Antibody Fv design against a cupin domain-containing protein

The target is a cupin domain-containing protein, or one domain of it: MKIFDYRDVKAEKAEEDAKGLSVRWLITRETGAENFAIRLFEMEPDGYSPLHSHPWAHEVFILEGEGVVFAGGLERKFKAGDVIFVPPNELHQFKNTGERVVKFLCLIPYTGKR

The starting Fv, numbered sequentially along each chain: VH: EVQLVESGGGLVKPGGSLKLSCAASGFTVKFSDMSWVRQSPEKRLEWVAEVYGQDGFIYYPDTLTGRFTISRDNAKNTLYLEMTSLRSEDTAMYYCASKRTGVEYWGQGTLVTVSA VL: DIVMTQSPSSLAVSVGEKVTMSCRSSQSFLNLPNGGVLVAWFQQKPGQSPKMLIYWMSNRASGVPDRFTGSGSGTDFTLTISSVQAEDLAVYYCKQDYDGHTFGGGTKLEIK

Backbone model:
Amino acid sequence: MKIFDYRDVKAEKAEEDAKGLSVRWLITRETGAENFAIRLFEMEPDGYSPLHSHPWAHEVFILEGEGVVFAGGLERKFKAGDVIFVPPNELHQFKNTGERVVKFLCLIPYTGKR
Amino acid sequence: EVQLVESGGGLVKPGGSLKLSCAASGFTVKFSDMSWVRQSPEKRLEWVAEVYGQDGFIYYPDTLTGRFTISRDNAKNTLYLEMTSLRSEDTAMYYCASKRTGVEYWGQGTLVTVSA
Amino acid sequence: DIVMTQSPSSLAVSVGEKVTMSCRSSQSFLNLPNGGVLVAWFQQKPGQSPKMLIYWMSNRASGVPDRFTGSGSGTDFTLTISSVQAEDLAVYYCKQDYDGHTFGGGTKLEIK
């Protein structure tokens, strides 16, 4: 069993096409996870993730802050406590439209191919 | 300016192996979706392998039976394709491509010829 | 596997003419989000590697002239060149990115 504070995991730049977005890879294959990775994202005010799609889903829990998500051709507001499912291959983007940092957990599957 | 330069192609006998390289500049391989695409002598384009950005997920088409392995060296900003058990059907121009926010950039390609 | 079928296989036109070429998928993409149709078009001039013209069905890549327009829905997608130039001599490929990546067989554009 492993227990550690998430702040002990180094924050990294998330993506080249993102703004004000960092990621901590909390639980991964290196931790011993076989099926899912757990990541913590922090997004500064006016920050955003890339507009993109990929063959895996996102399972998201918003811990702090508020903003909008573009997905399914629609822009929807989110706030702390919301859960968000982005299906595989759906174009999506998260934006921080609030005045505070948005913090969210994102689970992604390790898909069957290497 | 985005540049992708493939290398490592050549003439190989059936059953042989080859490792292709793609040197990237003007962007960071670690943060980009990277792929290999080949073009047969009949000019058909076929996606061969990809690795997604920082997530690191790897995908292959179902038609390739584990003979190809994509990898990257983020410190060298370089993408690789290792090909084993090569067949004459693998003869093609092999292109490296990057994709960011839907936009793709392709290299000049490196020719692989599999012939006895 | 999603099959992308292009037509015609080749055509010849004079400079200044309008050209329309089509790409048909074996499966409908209608359930994808609005603006999220993952269809792209590529131009391959003689002796060159493919270059992206259109991404996400209708967005022009950087530096692509306004005469190139992508459109479509469901299973039917088109690339239109409103006024062909001599430099447009190429083979044009469509690609879907929804389930794996599948290219069409190409449409060869020749200039009379």

All structures and effects on binding described here come from computer prediction, not from laboratory measurement.

The first step, VH Y52->T + VH F57->N, is predicted to be harmful. In the starting baseline, VH Y52 lies against target H54, P55 and W56, while VH F57 covers target W56, I108, P109 and Y110. The variant cannot be placed reliably, perhaps because small polar side chains cover this ring-rich surface poorly.

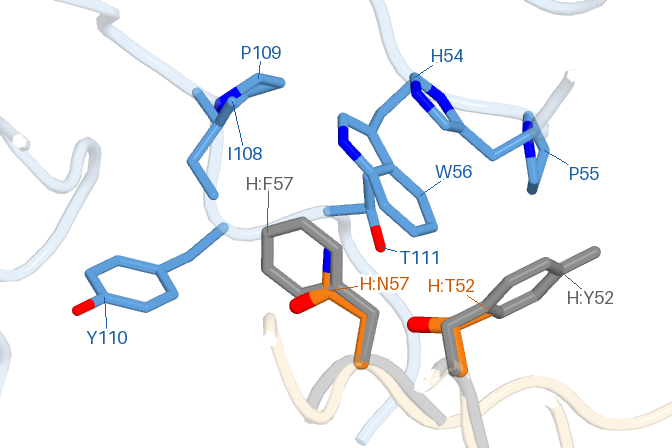
VH Y52->T + VH F57->N overlaid on the baseline pose near target P55, W56 and Y110, with old side chains gray, new ones orange and target residues blue. Only one of the repeated predictions is pictured each time, with dashes for its possible hydrogen bonds; a bond that most other predictions lack is treated as absent in the text.

VH I58->P + VL N34->Y is predicted to be very harmful. VH I58, in CDR-H2, rests on target R114, and VL N34, in CDR-L1, only grazes target F70. No dependable pose emerges. Proline may distort the CDR-H2 backbone, or tyrosine may be too bulky at the edge of the interface.

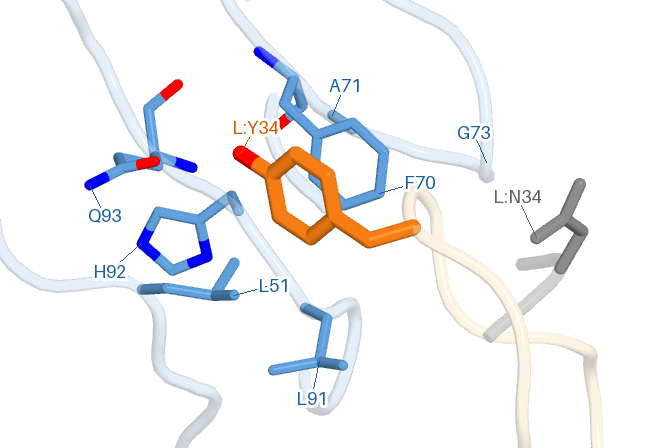
VL N34->Y overlaid on the baseline pose near target L51, F70 and L91.

The step VH Y52->F + VH Y59->E is predicted to be very harmful. VH Y59 packs against target P55, W56 and T111 and hydrogen-bonds to T111. The variant's placement is uncertain. Position 52 loses only a hydroxyl, so a charge replacing the ring at 59 is the likelier cause, though neither mutation is tested alone.

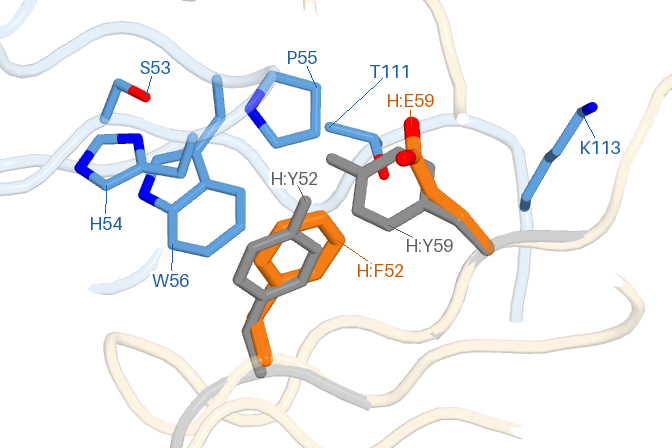
VH Y52->F + VH Y59->E overlaid on the baseline pose near target P55, W56 and T111.

For VH T28->N + VL D97->T, the prediction is a harmful effect. The original residues only brush the target, VH T28 at E16 and VL D97 at N89, yet the variant has no reliable pose. Such light contacts do not explain the result.

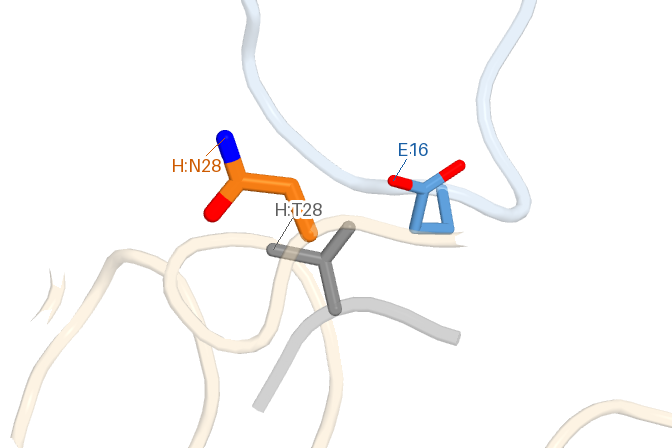
VH T28->N beside target E16.

VH F57->W + VH I58->L is predicted to be harmful. Both mutations stay hydrophobic, but the complex is no longer modelled with confidence. Tryptophan may be too large for the space between target W56 and Y110, or leucine may support the CDR-H2 backbone less well than the beta-branched isoleucine.

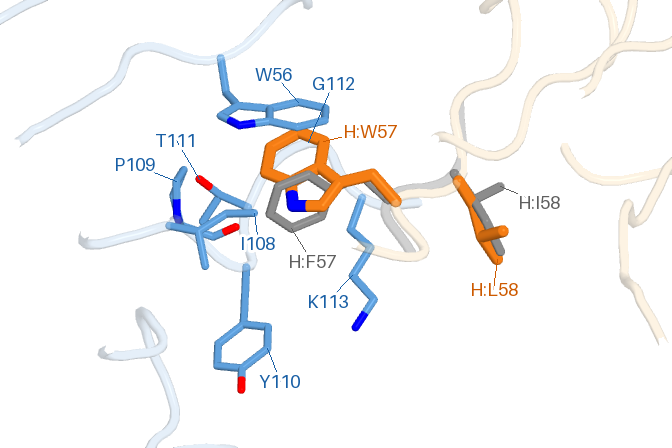
VH F57->W + VH I58->L near target W56, I108, Y110 and K113.

VH D55->P + VL W56->G is predicted to be helpful and becomes the baseline. VH D55 forms a salt bridge with target R39 and touches target W56, but also sits near the like charge of target E15. Proline gives up both charge interactions and packs on target W25 and W56, aromatic surfaces that suit its nonpolar ring.

In the same variant, VL G56 loses the tryptophan's contacts with target L51 and L91. Hydrogen bonds involving the backbone appear from VH F31 to target E16 and from VH T101 to target D17, although VH D33 now lies near target E15. The proline is the more plausible source of the gain.

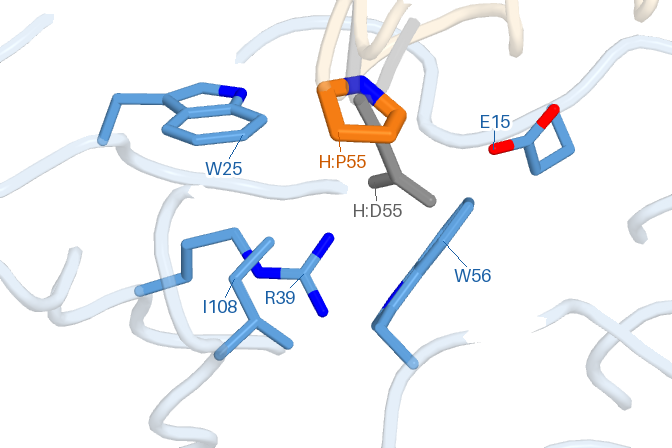
VH D55->P among target E15, W25, R39 and W56.

The next step, VH K30->R + VL P33->T, is predicted to be harmless but no improvement, and is not kept. Arginine preserves the lysine's salt bridge with target E12, while threonine drops the proline's faint contacts with target G72 and E90. Elsewhere, VH T101 gains packing on target L51 and VH Q54 loses a hydrogen bond to the backbone of target K13.

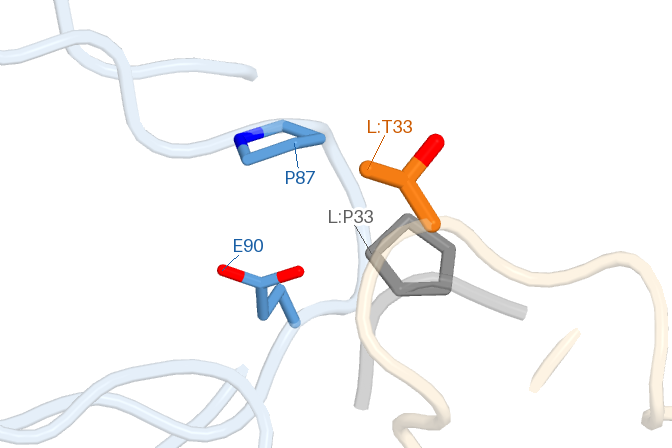
VL P33->T near target P87 and E90.

VL G56->W + VL G100->P is predicted to be harmless, leaving the baseline as it is. Neither glycine has a steady contact, whereas the restored tryptophan covers target L51 and L91 and the proline reaches target R114. VH R100 meanwhile stops packing on target E16. The added contacts bring no net benefit in this pairing.

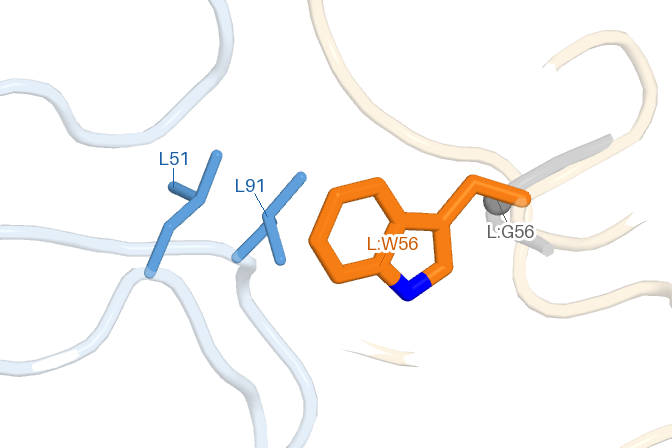
VL G56->W beside target L51 and L91.

A very harmful effect is predicted for VH Y59->Q + VH R100->I. In the baseline, VH Y59 spans target P55, W56, T111 and G112, and VH R100, in CDR-H3, packs on target E16 and D17 and forms a salt bridge with D17. The variant has no trustworthy pose, plausibly because it removes both a broad ring and a well-matched charge.

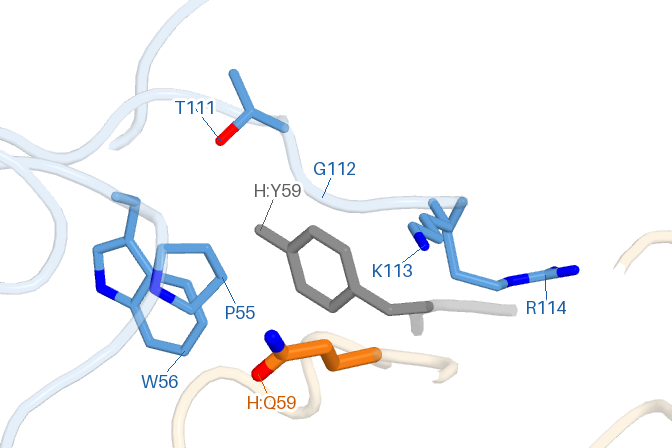
VH Y59->Q near target P55, W56, T111 and G112.

VH Y59->S + VH R100->K is predicted to be very harmful, and its pose is also unresolved. Lysine retains the positive charge facing target D17, so that charge alone is not enough. This suggests that the tyrosine ring matters, although arginine's reach and hydrogen bonding may count too.

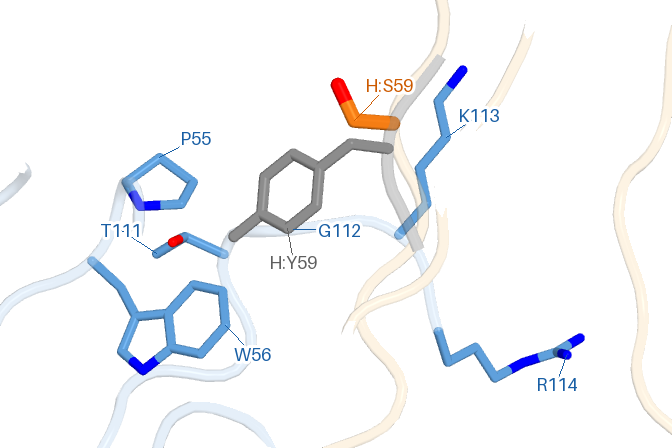
VH Y59->S near target P55, W56, T111 and G112.

VL N34->G + VL G56->W is predicted to be helpful and is carried forward. VL N34 skims target G72, E90 and L91, while glycine keeps only a light touch on E90. The tryptophan again covers target L51 and L91, and the salt bridge from VH K30 to target E12 is lost. Restoring this tryptophan gave no gain alongside VL P100, so its partner seems to matter. Glycine may let CDR-L1 settle more comfortably, or the earlier proline may have cancelled a benefit.

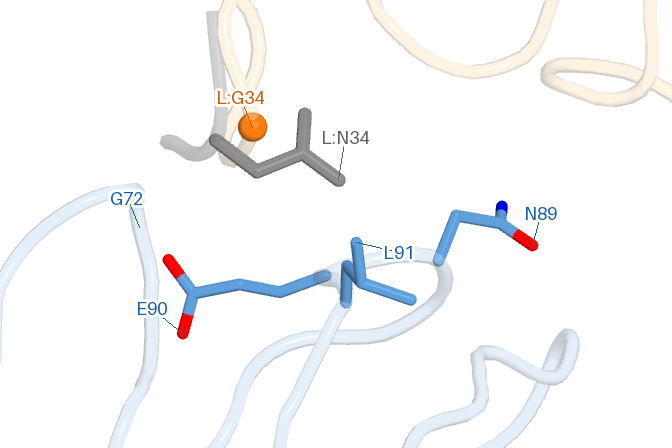
VL N34->G near target G72, E90 and L91.

The CDR-H1 pair VH F27->R + VH F31->R is predicted to be harmful. VH F27 hardly reaches target E16, and its replacement forms a salt bridge with target D17. VH R31 keeps the phenylalanine's packing on target K13, E15 and E16 and its backbone bond to E16, adding a salt bridge to E16. However, VH Q54 loses its bond to target K13, and VL W56 loses target L91. Exposed salt bridges often contribute little, and the phenylalanines may help shape the loop.

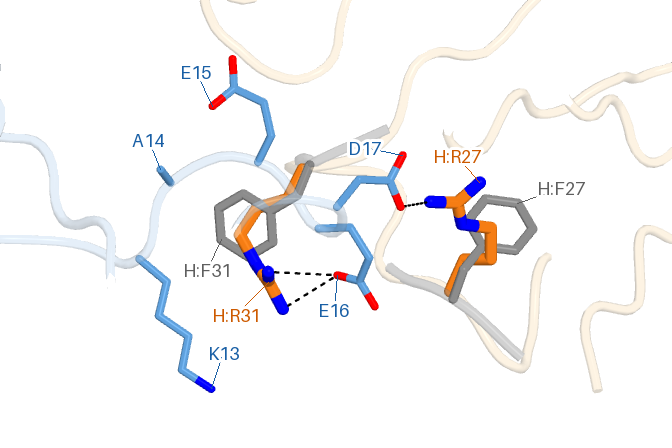
VH F27->R + VH F31->R along target K13 to D17.

VH F31->M + VL Y98->W is predicted to be harmful. Methionine packs only on target E15, losing the phenylalanine's contacts with target K13 and E16, including the backbone bond. The bond from VH Q54 to target K13 also disappears. VL W98 keeps the tyrosine's backbone hydrogen bond to target N89, so the visible losses are in VH, though added bulk at VL 98 could contribute.

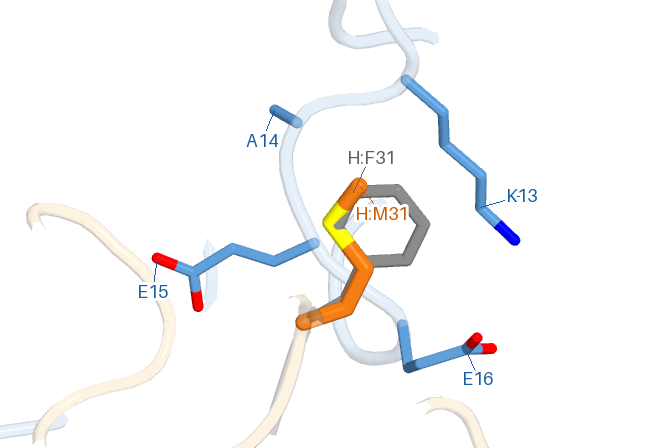
VH F31->M beside target K13, A14, E15 and E16.

Predictions for VH Y52->I + VH Y59->M show a very harmful effect. Both tyrosines lie against target P55 and W56, and without them the Fv finds no convincing placement. The replacements are nonpolar, which suggests that this patch needs a ring's shape or a hydroxyl as well as hydrophobicity.

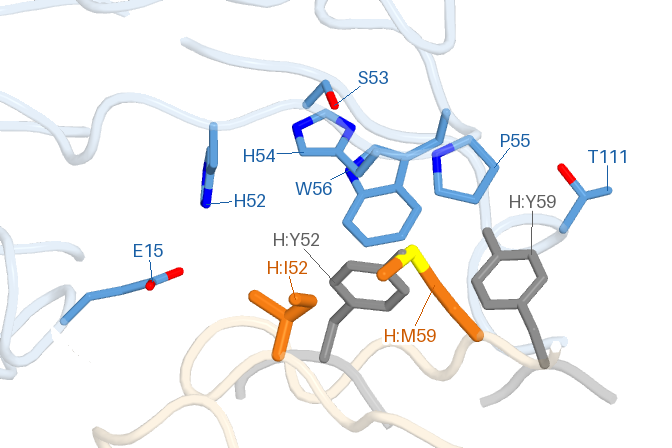
VH Y52->I + VH Y59->M near target H54, P55 and W56.

VH F57->M + VL Y98->N is predicted to be helpful and gives a new baseline. Methionine keeps the phenylalanine's contacts with target W56, I108 and Y110 but releases P109, and its flexibility may improve the fit. VL N98 retains the bond to target N89, which uses the binder's backbone and so needs no ring.

Around these mutations, VH T28 gains a hydrogen bond to target E16 and VH T101 packs on target L51. VH F31 loses its backbone bond to target E16, and both it and VH Q54 lose their contacts with target K13. The gain cannot be assigned to either mutation alone.

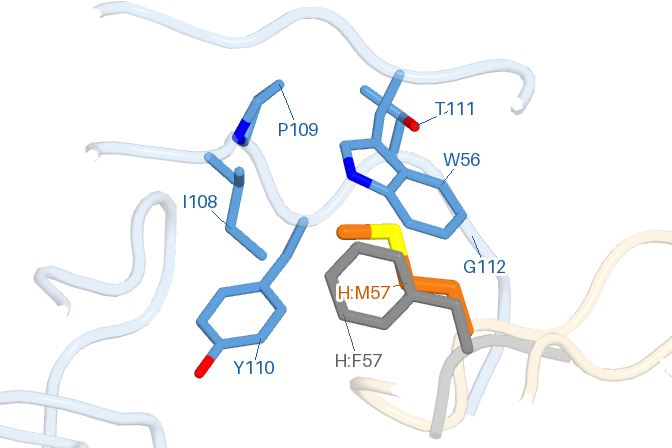
VH F57->M among target W56, I108, P109 and Y110.

The step VH M57->L + VH Y59->G is predicted to be very harmful. Leucine stays on target W56 but shifts from I108 and Y110 toward T111 and G112. Glycine loses all the tyrosine's packing and its hydrogen bond to target T111, and the backbone bond from VH I58 to target K113 goes too. Emptying position 59 probably loosens this side of CDR-H2.

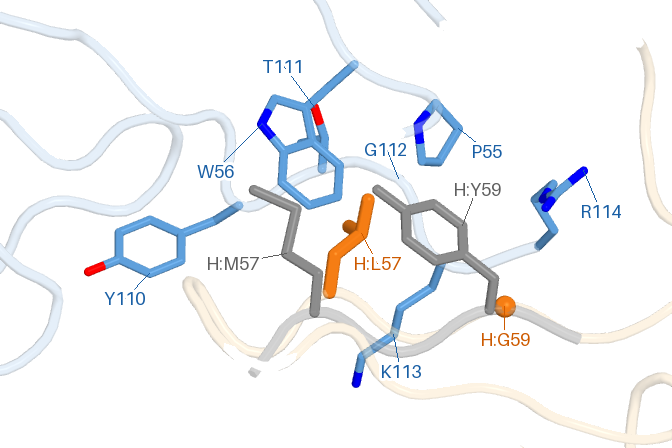
VH M57->L + VH Y59->G near target P55, W56, Y110 and T111.

VL W56->R + VL N98->D is predicted to be very harmful. In the baseline, these positions contact target L51 and L91 and target N89, respectively, but the variant's pose is uncertain. Glycine at VL 56 was tolerated earlier, so lost packing is unlikely to be the whole explanation. A charge against the two leucines, or an acid near target E90, may be the problem.

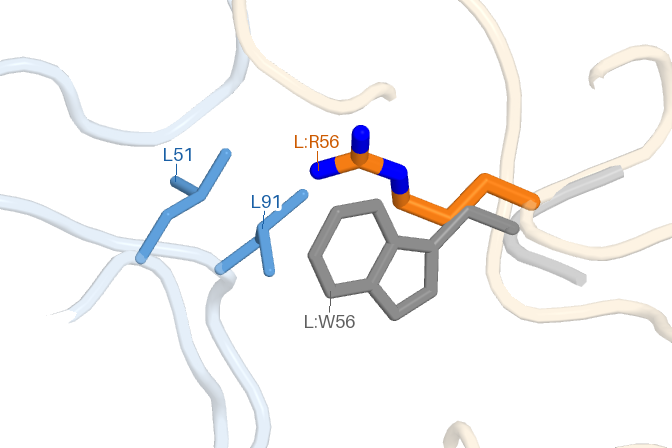
VL W56->R overlaid on the baseline pose beside target L51 and L91.

The best design carries VH D55->P + VH F57->M + VL N34->G + VL Y98->N, with VL W56 back as it began. It is predicted to be much better than the start, and its interface is modelled with confidence.

Its sequence is: VH: EVQLVESGGGLVKPGGSLKLSCAASGFTVKFSDMSWVRQSPEKRLEWVAEVYGQPGMIYYPDTLTGRFTISRDNAKNTLYLEMTSLRSEDTAMYYCASKRTGVEYWGQGTLVTVSA VL: DIVMTQSPSSLAVSVGEKVTMSCRSSQSFLNLPGGGVLVAWFQQKPGQSPKMLIYWMSNRASGVPDRFTGSGSGTDFTLTISSVQAEDLAVYYCKQDNDGHTFGGGTKLEIK

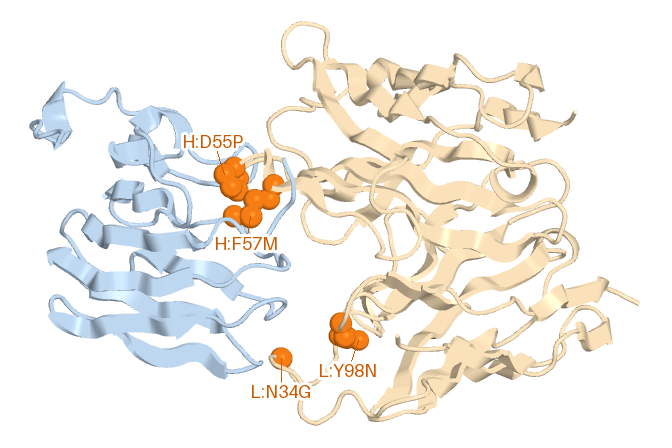
The whole final complex, with the target pale blue, the binder pale orange and side chains that differ from the start as orange spheres.

The predictions favor a binder that surrounds target P55 and W56 with CDR-H2: tyrosines at VH 52 and 59, proline at VH 55 against target W25, and methionine at VH 57 against target I108 and Y110. VH I58 adds a backbone bond to target K113. Every variant lacking VH Y59 fares much worse, although each carries a second mutation.

Along target E15 to D17, the favored residues are VH F31 for packing, VH R100 for salt bridges, and VH T28 and T101 for hydrogen bonds. In VL, the best combination has tryptophan at 56 over target L51 and L91, glycine at 34, and asparagine at 98 with its backbone bonded to target N89. The paired results argue against removing the CDR-H2 tyrosines, placing charges on the nonpolar patches, adding bulk at VH 57 or VL 34, and trading the CDR-H1 phenylalanines for extra salt bridges.